Substitutions in a nanobody against a Microbacterium acetyltransferase

A tyrosine on one of the target's strands lay at the heart of this site, with arginines and aliphatic side chains nearby. The target was an N-acetyltransferase domain-containing protein from Microbacterium, and the binder was a 114-residue nanobody.

Target sequence: MPAGSPDCARSPTRVPAAPGAPERTYPVGVTELRFTNEADASRYTLYRGDDLVGVLDYRDDGRTVAMTRAYTVPTFRGHGYAGDLVSRAVGELEQRGDRGVIPVCWYVADWFEANPAHRGLLKRTA

Starting nanobody: QVQLQESGGGLVQAGGSLRLSCAASGSIDSFNFMGWYRQAPGKQREFVAISDGQGEAYAGSVKGRFTISRDNAKNTVYLQMNSLEPEDTAVYYCNVFEDFEDYWGQGTQVTVSA

Here is the predicted structure of the unmutated complex.
Amino acid sequence: MPAGSPDCARSPTRVPAAPGAPERTYPVGVTELRFTNEADASRYTLYRGDDLVGVLDYRDDGRTVAMTRAYTVPTFRGHGYAGDLVSRAVGELEQRGDRGVIPVCWYVADWFEANPAHRGLLKRTA
Amino acid sequence: QVQLQESGGGLVQAGGSLRLSCAASGSIDSFNFMGWYRQAPGKQREFVAISDGQGEAYAGSVKGRFTISRDNAKNTVYLQMNSLEPEDTAVYYCNVFEDFEDYWGQGTQVTVSA
Repeated sequence: MPAGSPDCARSPTRVPAAPGAPERTYPVGVTELRFTNEADASRYTLYRGDDLVGVLDYRDDGRTVAMTRAYTVPTFRGHGYAGDLVSRAVGELEQRGDRGVIPVCWYVADWFEANPAHRGLLKRTA
Repeated sequence: QVQLQESGGGLVQAGGSLRLSCAASGSIDSFNFMGWYRQAPGKQREFVAISDGQGEAYAGSVKGRFTISRDNAKNTVYLQMNSLEPEDTAVYYCNVFEDFEDYWGQGTQVTVSA
């Protein structure tokens, strides 16, 4: 599979200080991040103030959320936001407890490999 | 390799409207994200709008005034800009994210006079 450069994956793989990779959920000393589940558009979004930071697209069939595509706005790449967005989406689904996850996007699959405590979501029941 | 051609920029009075177009060609069979950015003189390029095919997102400064849309049959993304203000003056760049790579157009100038 001669895929192009995995730019979104490179943003979160710079985590030598965070063995669970996406543990940076609250950037210090900056405008607070706004995480939203935009269910009508089947995606999660992350904003810093008025600035879009990233998007995580999904498909929800009532039992399983397939996380299909991830995008980080180029000016925000290299700061761990893609991992932050996945972490927040996973946390929301764990709190609800009514969905499993299929990591269709390879970045999300890599995130679960780096965060094995969350593997319970990868089954057919949450 | 994706190639992008923007059009539709120009000079308009405040309160006016413009519609930008960006036609994508090349390896175009699997678009993920198409969007618009802008750069005013002396400032960094900033996000304006993006479409993932499931919905849209906008910068706060343009929400309610600008509308992004796509015509997938033509591999074209549009930006309808209404209620233009002098602060919208910038070079507007089309962006496509495809196969984990960003592609950028050369930009089209939008100038909004008071």

All structures and effects described here came from computation, and none was measured. Residues are numbered sequentially along each chain, without an antibody numbering scheme.

At the start, the binder's F33, Y37, I50, N95 and F97 surrounded that tyrosine, target Y71. In CDR2, binder D52 formed a salt bridge with target R43, and in CDR3, binder D102 paired with target R77. Each trial altered the best design so far, called the parent sequence.

Trial 1 introduced A57Y+F100G, which was predicted to perform better than the starting sequence. In CDR2, the alanine had only packed on target L52. The tyrosine kept that contact and reached far enough to hydrogen-bond with target E38 and R43, a plausible source of the gain. In CDR3, glycine gave up the phenylalanine's packing on target C8 and W106. The pose shifted, and binder D52 gained a salt bridge to target R69, while binder Y37 lost its hydrogen bond to target Y71. Both substitutions were carried forward.

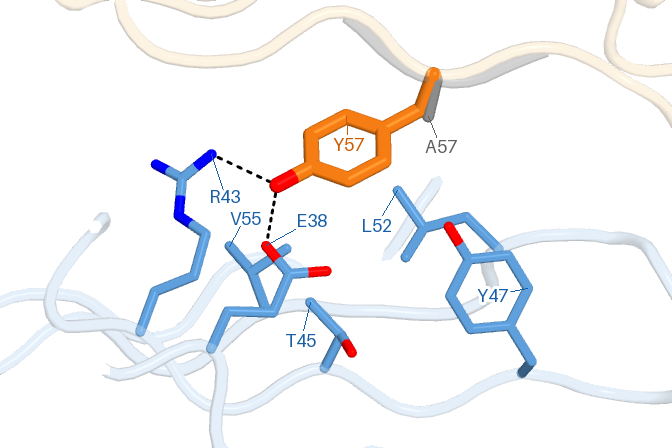
A57Y near target E38, R43 and L52, with the old binder laid onto the new pose, the old side chain gray, the new one orange and target residues blue. The close-ups each come from a single predicted structure, whose polar contacts are dashed; the discussion ignores those that don't recur across predictions.

In trial 2, modelling D52F+Y57F+A59R suggested much poorer binding. No reliable pose emerged. The phenylalanines removed both the carboxylate that paired with target R43 and R69 and the hydroxyl suited to target E38 and R43, which probably left those charges short of partners.

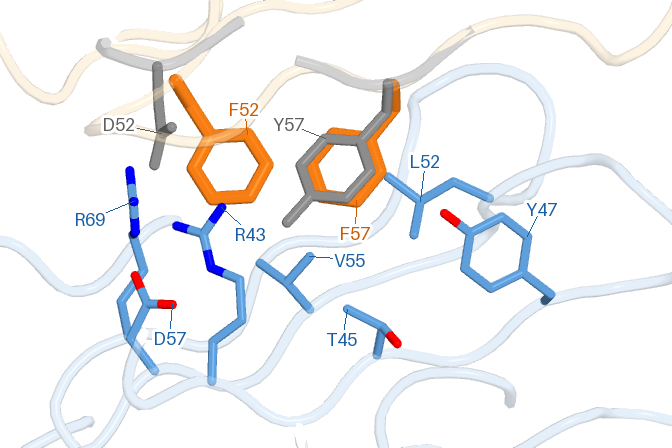
Y57F and D52F, laid onto the parent's pose, near target R43, L52 and R69.

Per the model, F33L+Y58F in trial 3 probably lowered affinity sharply. The variant could not be placed with confidence. Binder F33, in CDR1, had packed on target V55, R69 and Y71, whereas binder Y58 only grazed target D50, so losing the ring at 33 seemed the likelier cause.

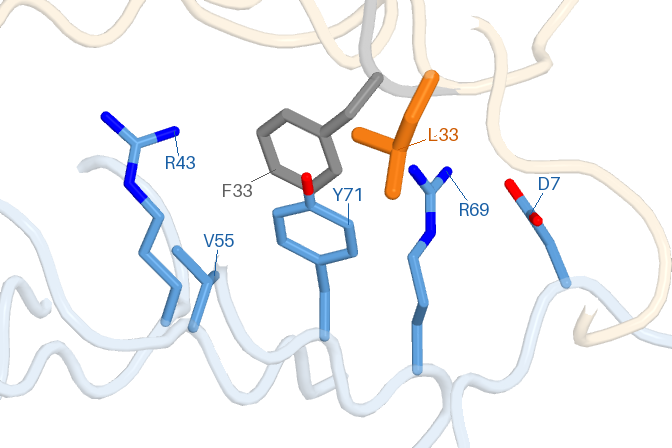
F33L beside target V55, R69 and Y71.

Trial 4 tested Q54R+F97N, which outperformed the parent sequence in the prediction. The glutamine at CDR2 position 54 had by now little contact, but arginine formed a salt bridge with target D57, apparently worth the proximity of target R43 and R69. In CDR3, asparagine still packed on target Y71, though it lost the phenylalanine's contact with target A9. Binder R45 also gained packing on target T75. The pair joined the parent sequence.

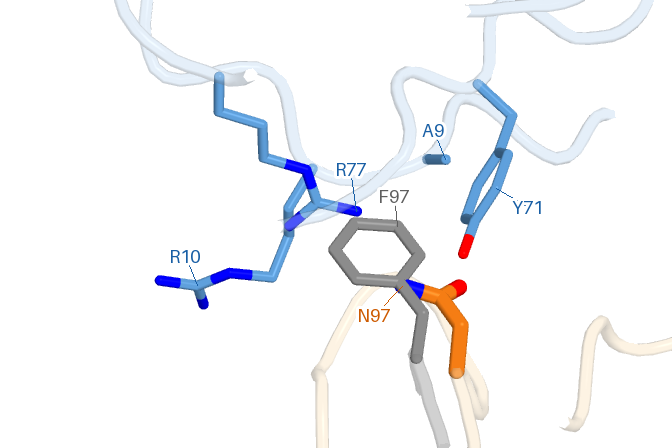
F97N near target A9, R10 and Y71.

The calculation for trial 5, G55E+D102L, pointed to far weaker binding. The nanobody adopted a different pose, with its E55 paired to target R59 and its L102 against target A109 and L122. Leucine could not preserve the salt bridge to target R77, and the new contacts evidently did not make up for the original arrangement.

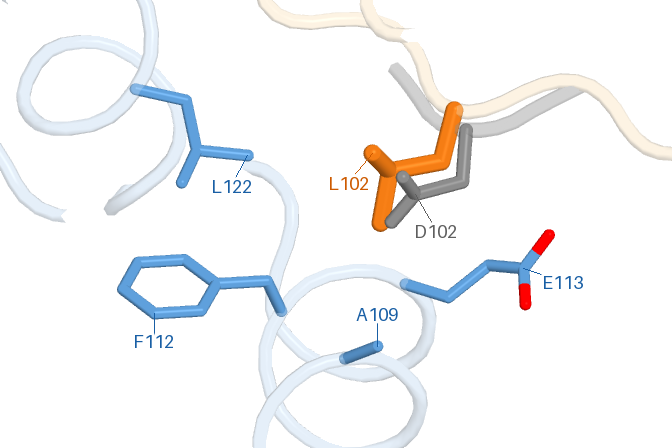
D102L near target A109 and L122, with the old binder laid onto the new pose.

In trial 6, I50L+R54Q probably reduced affinity, according to the model. Leucine packed on target Y71, which the isoleucine had only brushed. The restored glutamine hydrogen-bonded to target R43 but gave up the salt bridge with target D57. This hinted that the charge pair was worth more than the neutral bond, although the leucine could have contributed to the loss.

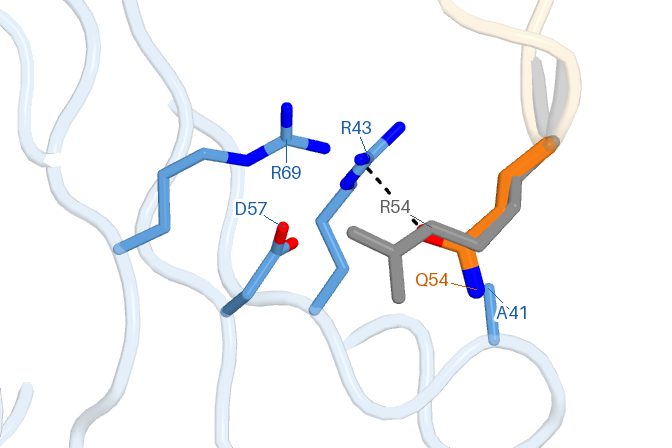
R54Q among target A41, R43, D57 and R69, with the old binder laid onto the new pose.

The G55F+Y57G form of trial 7 was predicted to fare far worse than the parent sequence. It had no dependable pose. Glycine at 57 erased the side chain that linked target E38, R43 and L52, while phenylalanine added bulk where the CDR2 backbone ran close to target R43.

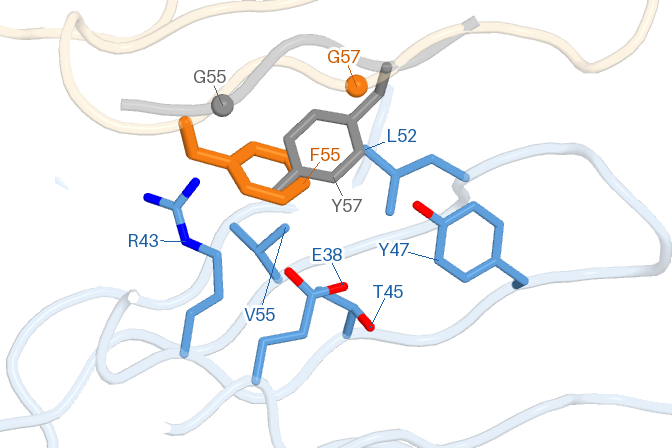
Y57G and G55F near target E38, R43 and L52.

Modelling F31M+I50W+N97M in trial 8 indicated much poorer binding. The binder's tryptophan packed on target R43, L52, V55 and Y71 and hydrogen-bonded to Y71, and its M97 reached target A9 and R10. In CDR1, however, position 31 lost its backbone hydrogen bond to target R69. The contacts did not readily explain so large a drop, and touching more of the target was clearly no guarantee of improvement.

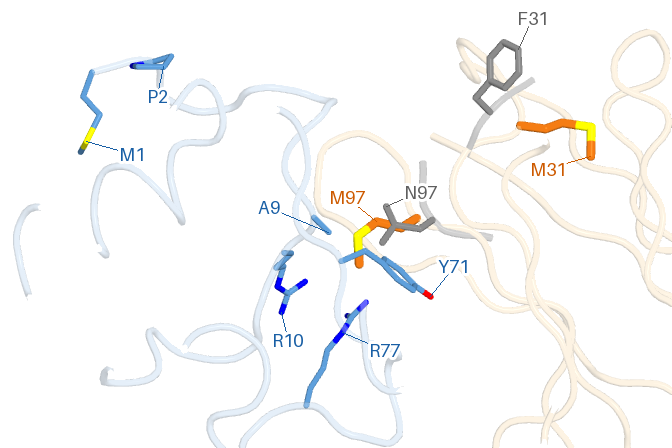
N97M and F31M with target P2, A9, R10 and Y71.

In trial 9, the model suggested that D52Y+E101S+D102W cut affinity severely. The pose became uncertain. Binder E101 had no lasting contact to lose, but the two aspartates had engaged target R43, R69 and R77. Aromatic rings can stack on arginine, yet they cannot balance its charge.

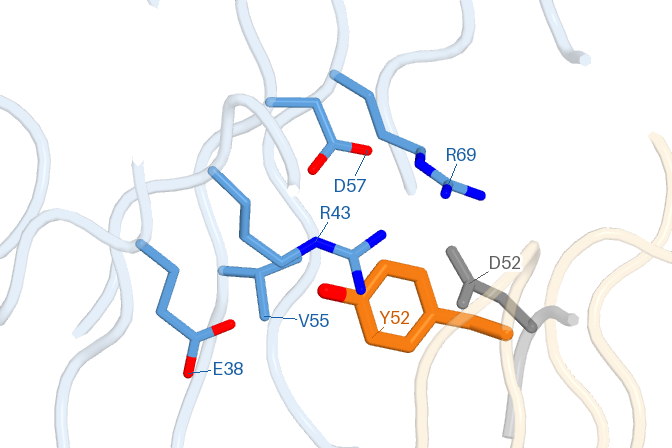
D52Y, laid onto the parent's pose, near target R43, D57 and R69.

Trial 10 combined F31Y+F33Y+Y57R, with a computed performance far below that of the parent sequence. No convincing complex formed. Arginine at 57 might have paired with target E38, but it would also have brought positive charge toward target R43. The hydroxyls added in CDR1 could equally have been responsible.

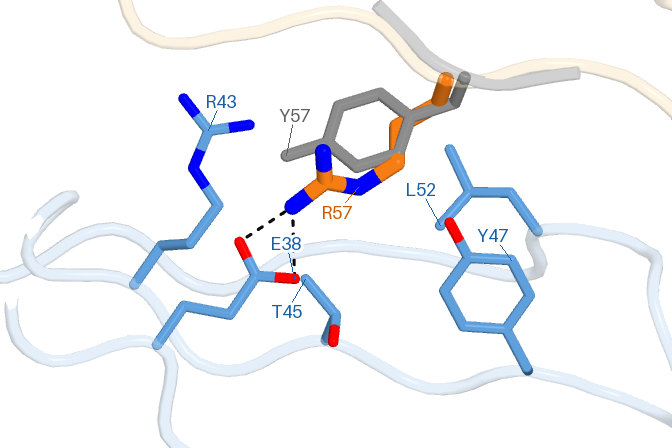
Y57R near target E38, R43 and L52.

For D52E+N97R, in trial 11, the prediction was much weaker binding. Again the nanobody had no settled placement. Glutamate kept the charge at 52 but added length, perhaps upsetting the fit between target R43 and R69. Arginine at 97, meanwhile, put a long, positive side chain in the neighbourhood of target R10 and R77.

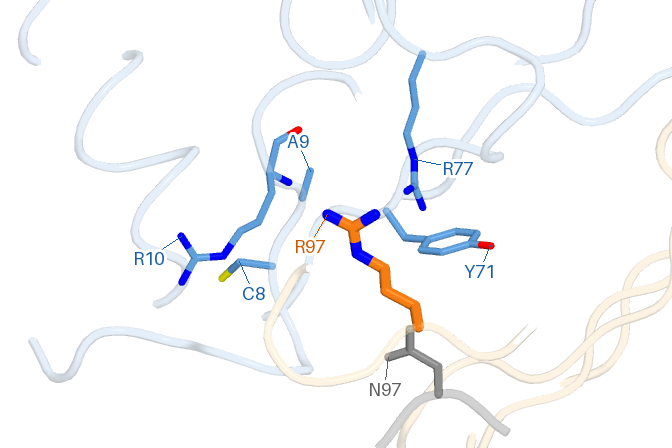
N97R near target R10, Y71 and R77.

Per the model, trial 12's R54H+A59V probably weakened affinity greatly. Histidine, shorter than arginine and mostly neutral, lost the salt bridge to target D57 and only skimmed target R43 and R69. Valine, like the alanine before it, hardly met target D50 and D51, and binder G60 lost its backbone hydrogen bond to D51. As in trial 6, the decline accompanied the removal of binder R54.

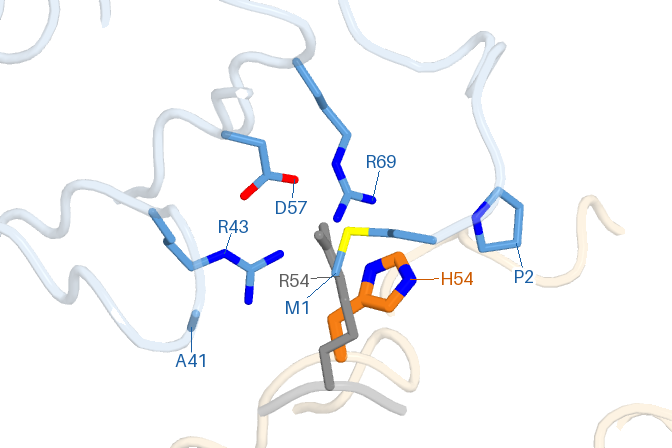
R54H among target R43, D57 and R69.

In trial 13, the F31I+F33Y form was predicted to perform far worse than the parent sequence. Its pose was unreliable. Both substitutions lay in CDR1, so this loop appeared sensitive in its own right. A hydroxyl at 33 may have fitted poorly against target V55, R69 and Y71, or the branched isoleucine may have disturbed the backbone bond to R69.

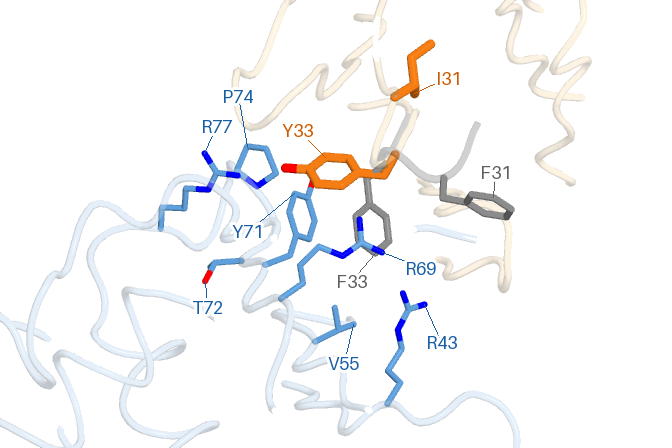
F33Y and F31I, laid onto the parent's pose, near target V55, R69 and Y71.

Modelling F31L+F33L in trial 14 suggested a steep fall in binding. Binder L31 kept the backbone bond to target R69, and binder L33 still packed on target R69 and Y71 but no longer on V55. Binder Y37 regained its hydrogen bond to target Y71, while both it and binder R45 left target T75. Leucine seemed too small to cover the surface that F33 had.

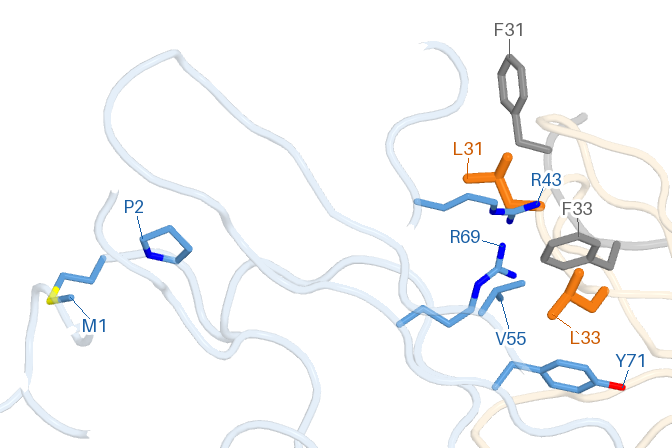
F33L and F31L near target V55, R69 and Y71.

In trial 15, Y57F+D102P probably caused a large loss of affinity in the model. No trustworthy pose was found. Phenylalanine lacked the hydroxyl for target E38 and R43, and proline both removed the partner of target R77 and constrained the CDR3 backbone. Either could have sufficed.

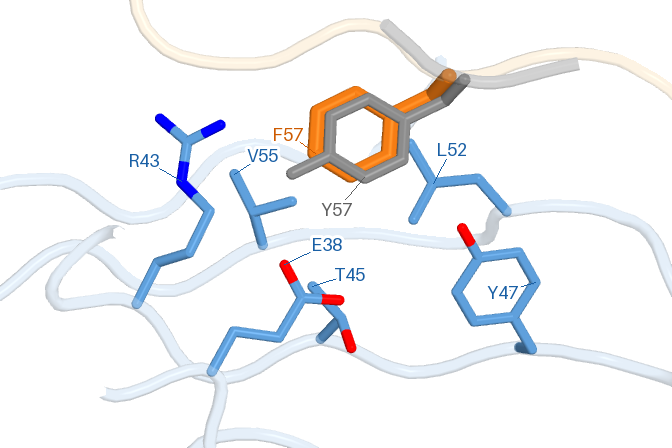
Y57F beside target E38, R43 and L52.

Trial 16 tested Y57N+E101S, which was computed to perform much worse than the parent sequence. The pose was again unresolved. Since binder E101 made no steady contact, suspicion fell mainly on position 57. Asparagine can hydrogen-bond, but it probably lacked the reach to meet target E38 and R43 while also covering L52.

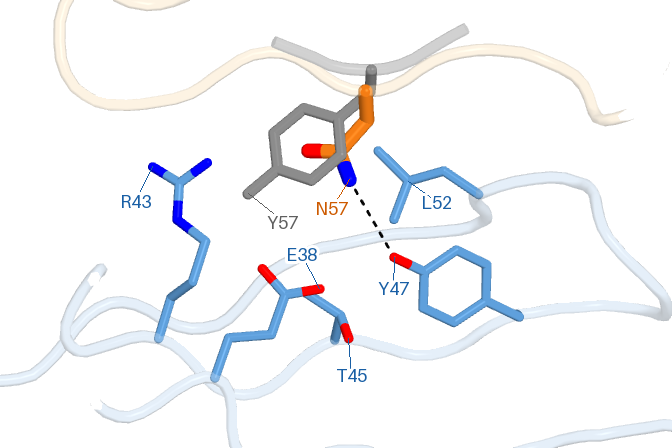
Y57N beside target E38, R43 and L52.

The calculation for G53D+E101R, in trial 17, suggested better binding. Neither position touched the target consistently, before or after. Binder R54, next to the new aspartate, gained a hydrogen bond to the backbone of target S42 and packing on target R43. The benefit may therefore have been indirect, perhaps through the shape of CDR2. Both substitutions were retained.

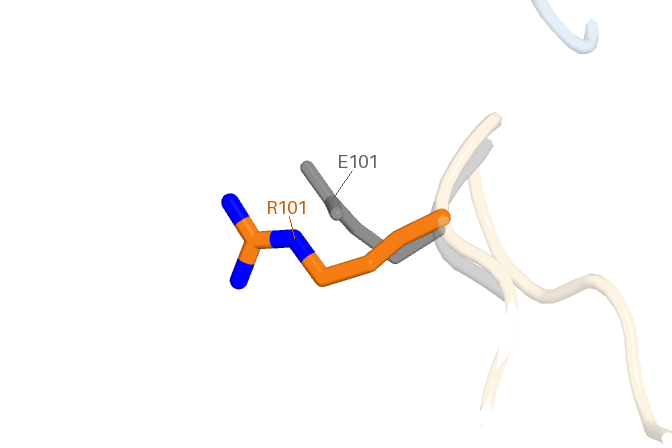
E101R, with the old binder laid onto the new pose and no target residue close enough to draw.

Per the model, D29L+Y58T+N95D in trial 18 probably raised affinity. Binder position 29 stayed clear of the target, 58 still only grazed target D50, and 95 remained in slight contact with target Y71 and P74. Framework residue F47 gained packing on target F76, but the contacts at the substituted positions offered no explanation. All three entered the parent sequence.

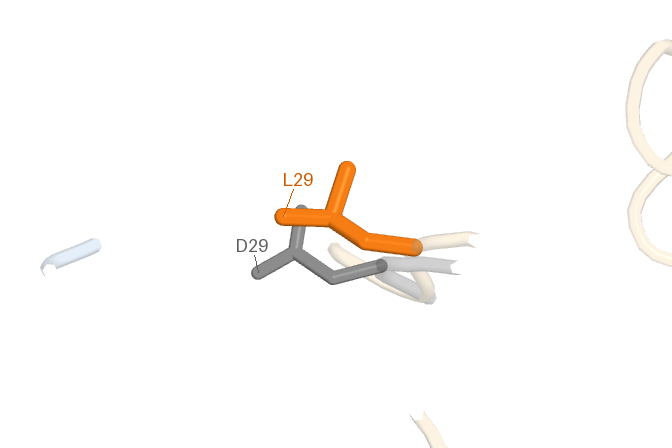
D29L, with no target residue close enough to draw.

In trial 19, the D52F+Y57R form was predicted to fall far short of the parent sequence. It could not be positioned with any certainty. The pair removed the salt bridges to target R43 and R69 along with the tyrosine's hydrogen bonds, and added positive charge to an already arginine-rich area.

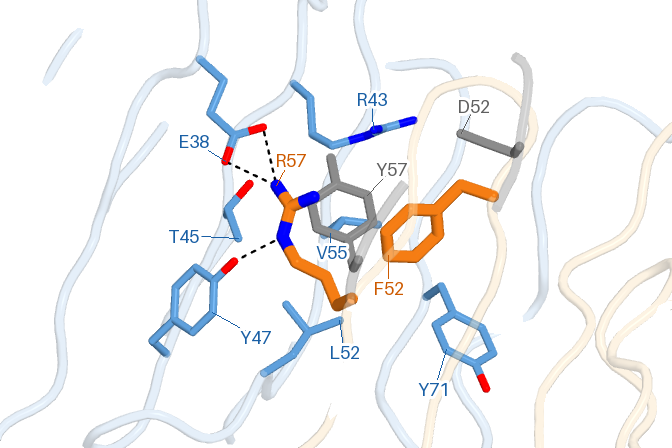
Y57R and D52F near target E38, R43 and L52.

The best design overall came from trial 18 and carried D29L+G53D+Q54R+A57Y+Y58T+N95D+F97N+F100G+E101R. It was predicted to bind far better than the starting nanobody, with a confidently modelled interface.

Final nanobody: QVQLQESGGGLVQAGGSLRLSCAASGSILSFNFMGWYRQAPGKQREFVAISDDRGEYTAGSVKGRFTISRDNAKNTVYLQMNSLEPEDTAVYYCDVNEDGRDYWGQGTQVTVSA

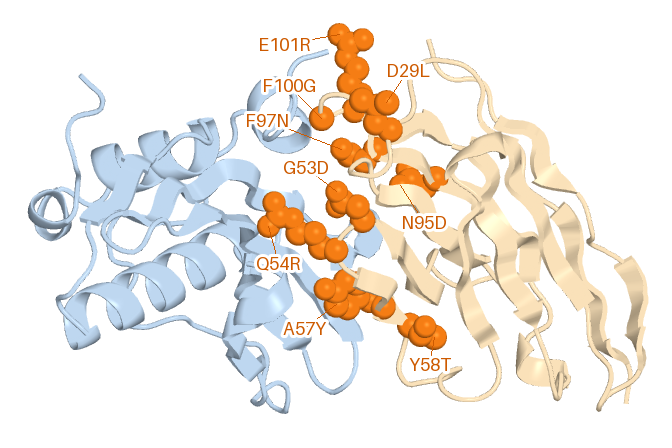
The whole final complex, with the target pale blue, the binder pale orange and side chains that differ from the start as orange spheres.

Because substitutions always came in groups, the lessons rest on recurring patterns. Above all, the predictions favored a polar network in the binder's CDR2. It comprised a short acidic side chain at 52 for target R43 and R69, an arginine at 54 beside target A41, S42 and D57, and a tyrosine at 57 whose hydroxyl could reach target E38 and R43 while its ring rested on L52. Every variant that replaced binder D52 or Y57 lacked a confident pose.

They also favored binder F33 against target V55, R69 and Y71, with F31 beside it, and binder D102 opposite target R77. Framework residues Y37, R45, F47 and W104 covered the target's stretch from V73 to F76, though they were never varied. In CDR3, the smaller N97 and G100 were sufficient, with G100 forming a backbone hydrogen bond to target P6. The changes to avoid, by these predictions, were swapping the binder's paired charges for hydrophobic groups, shrinking or hydroxylating F33, and adding bulk merely to make more contact.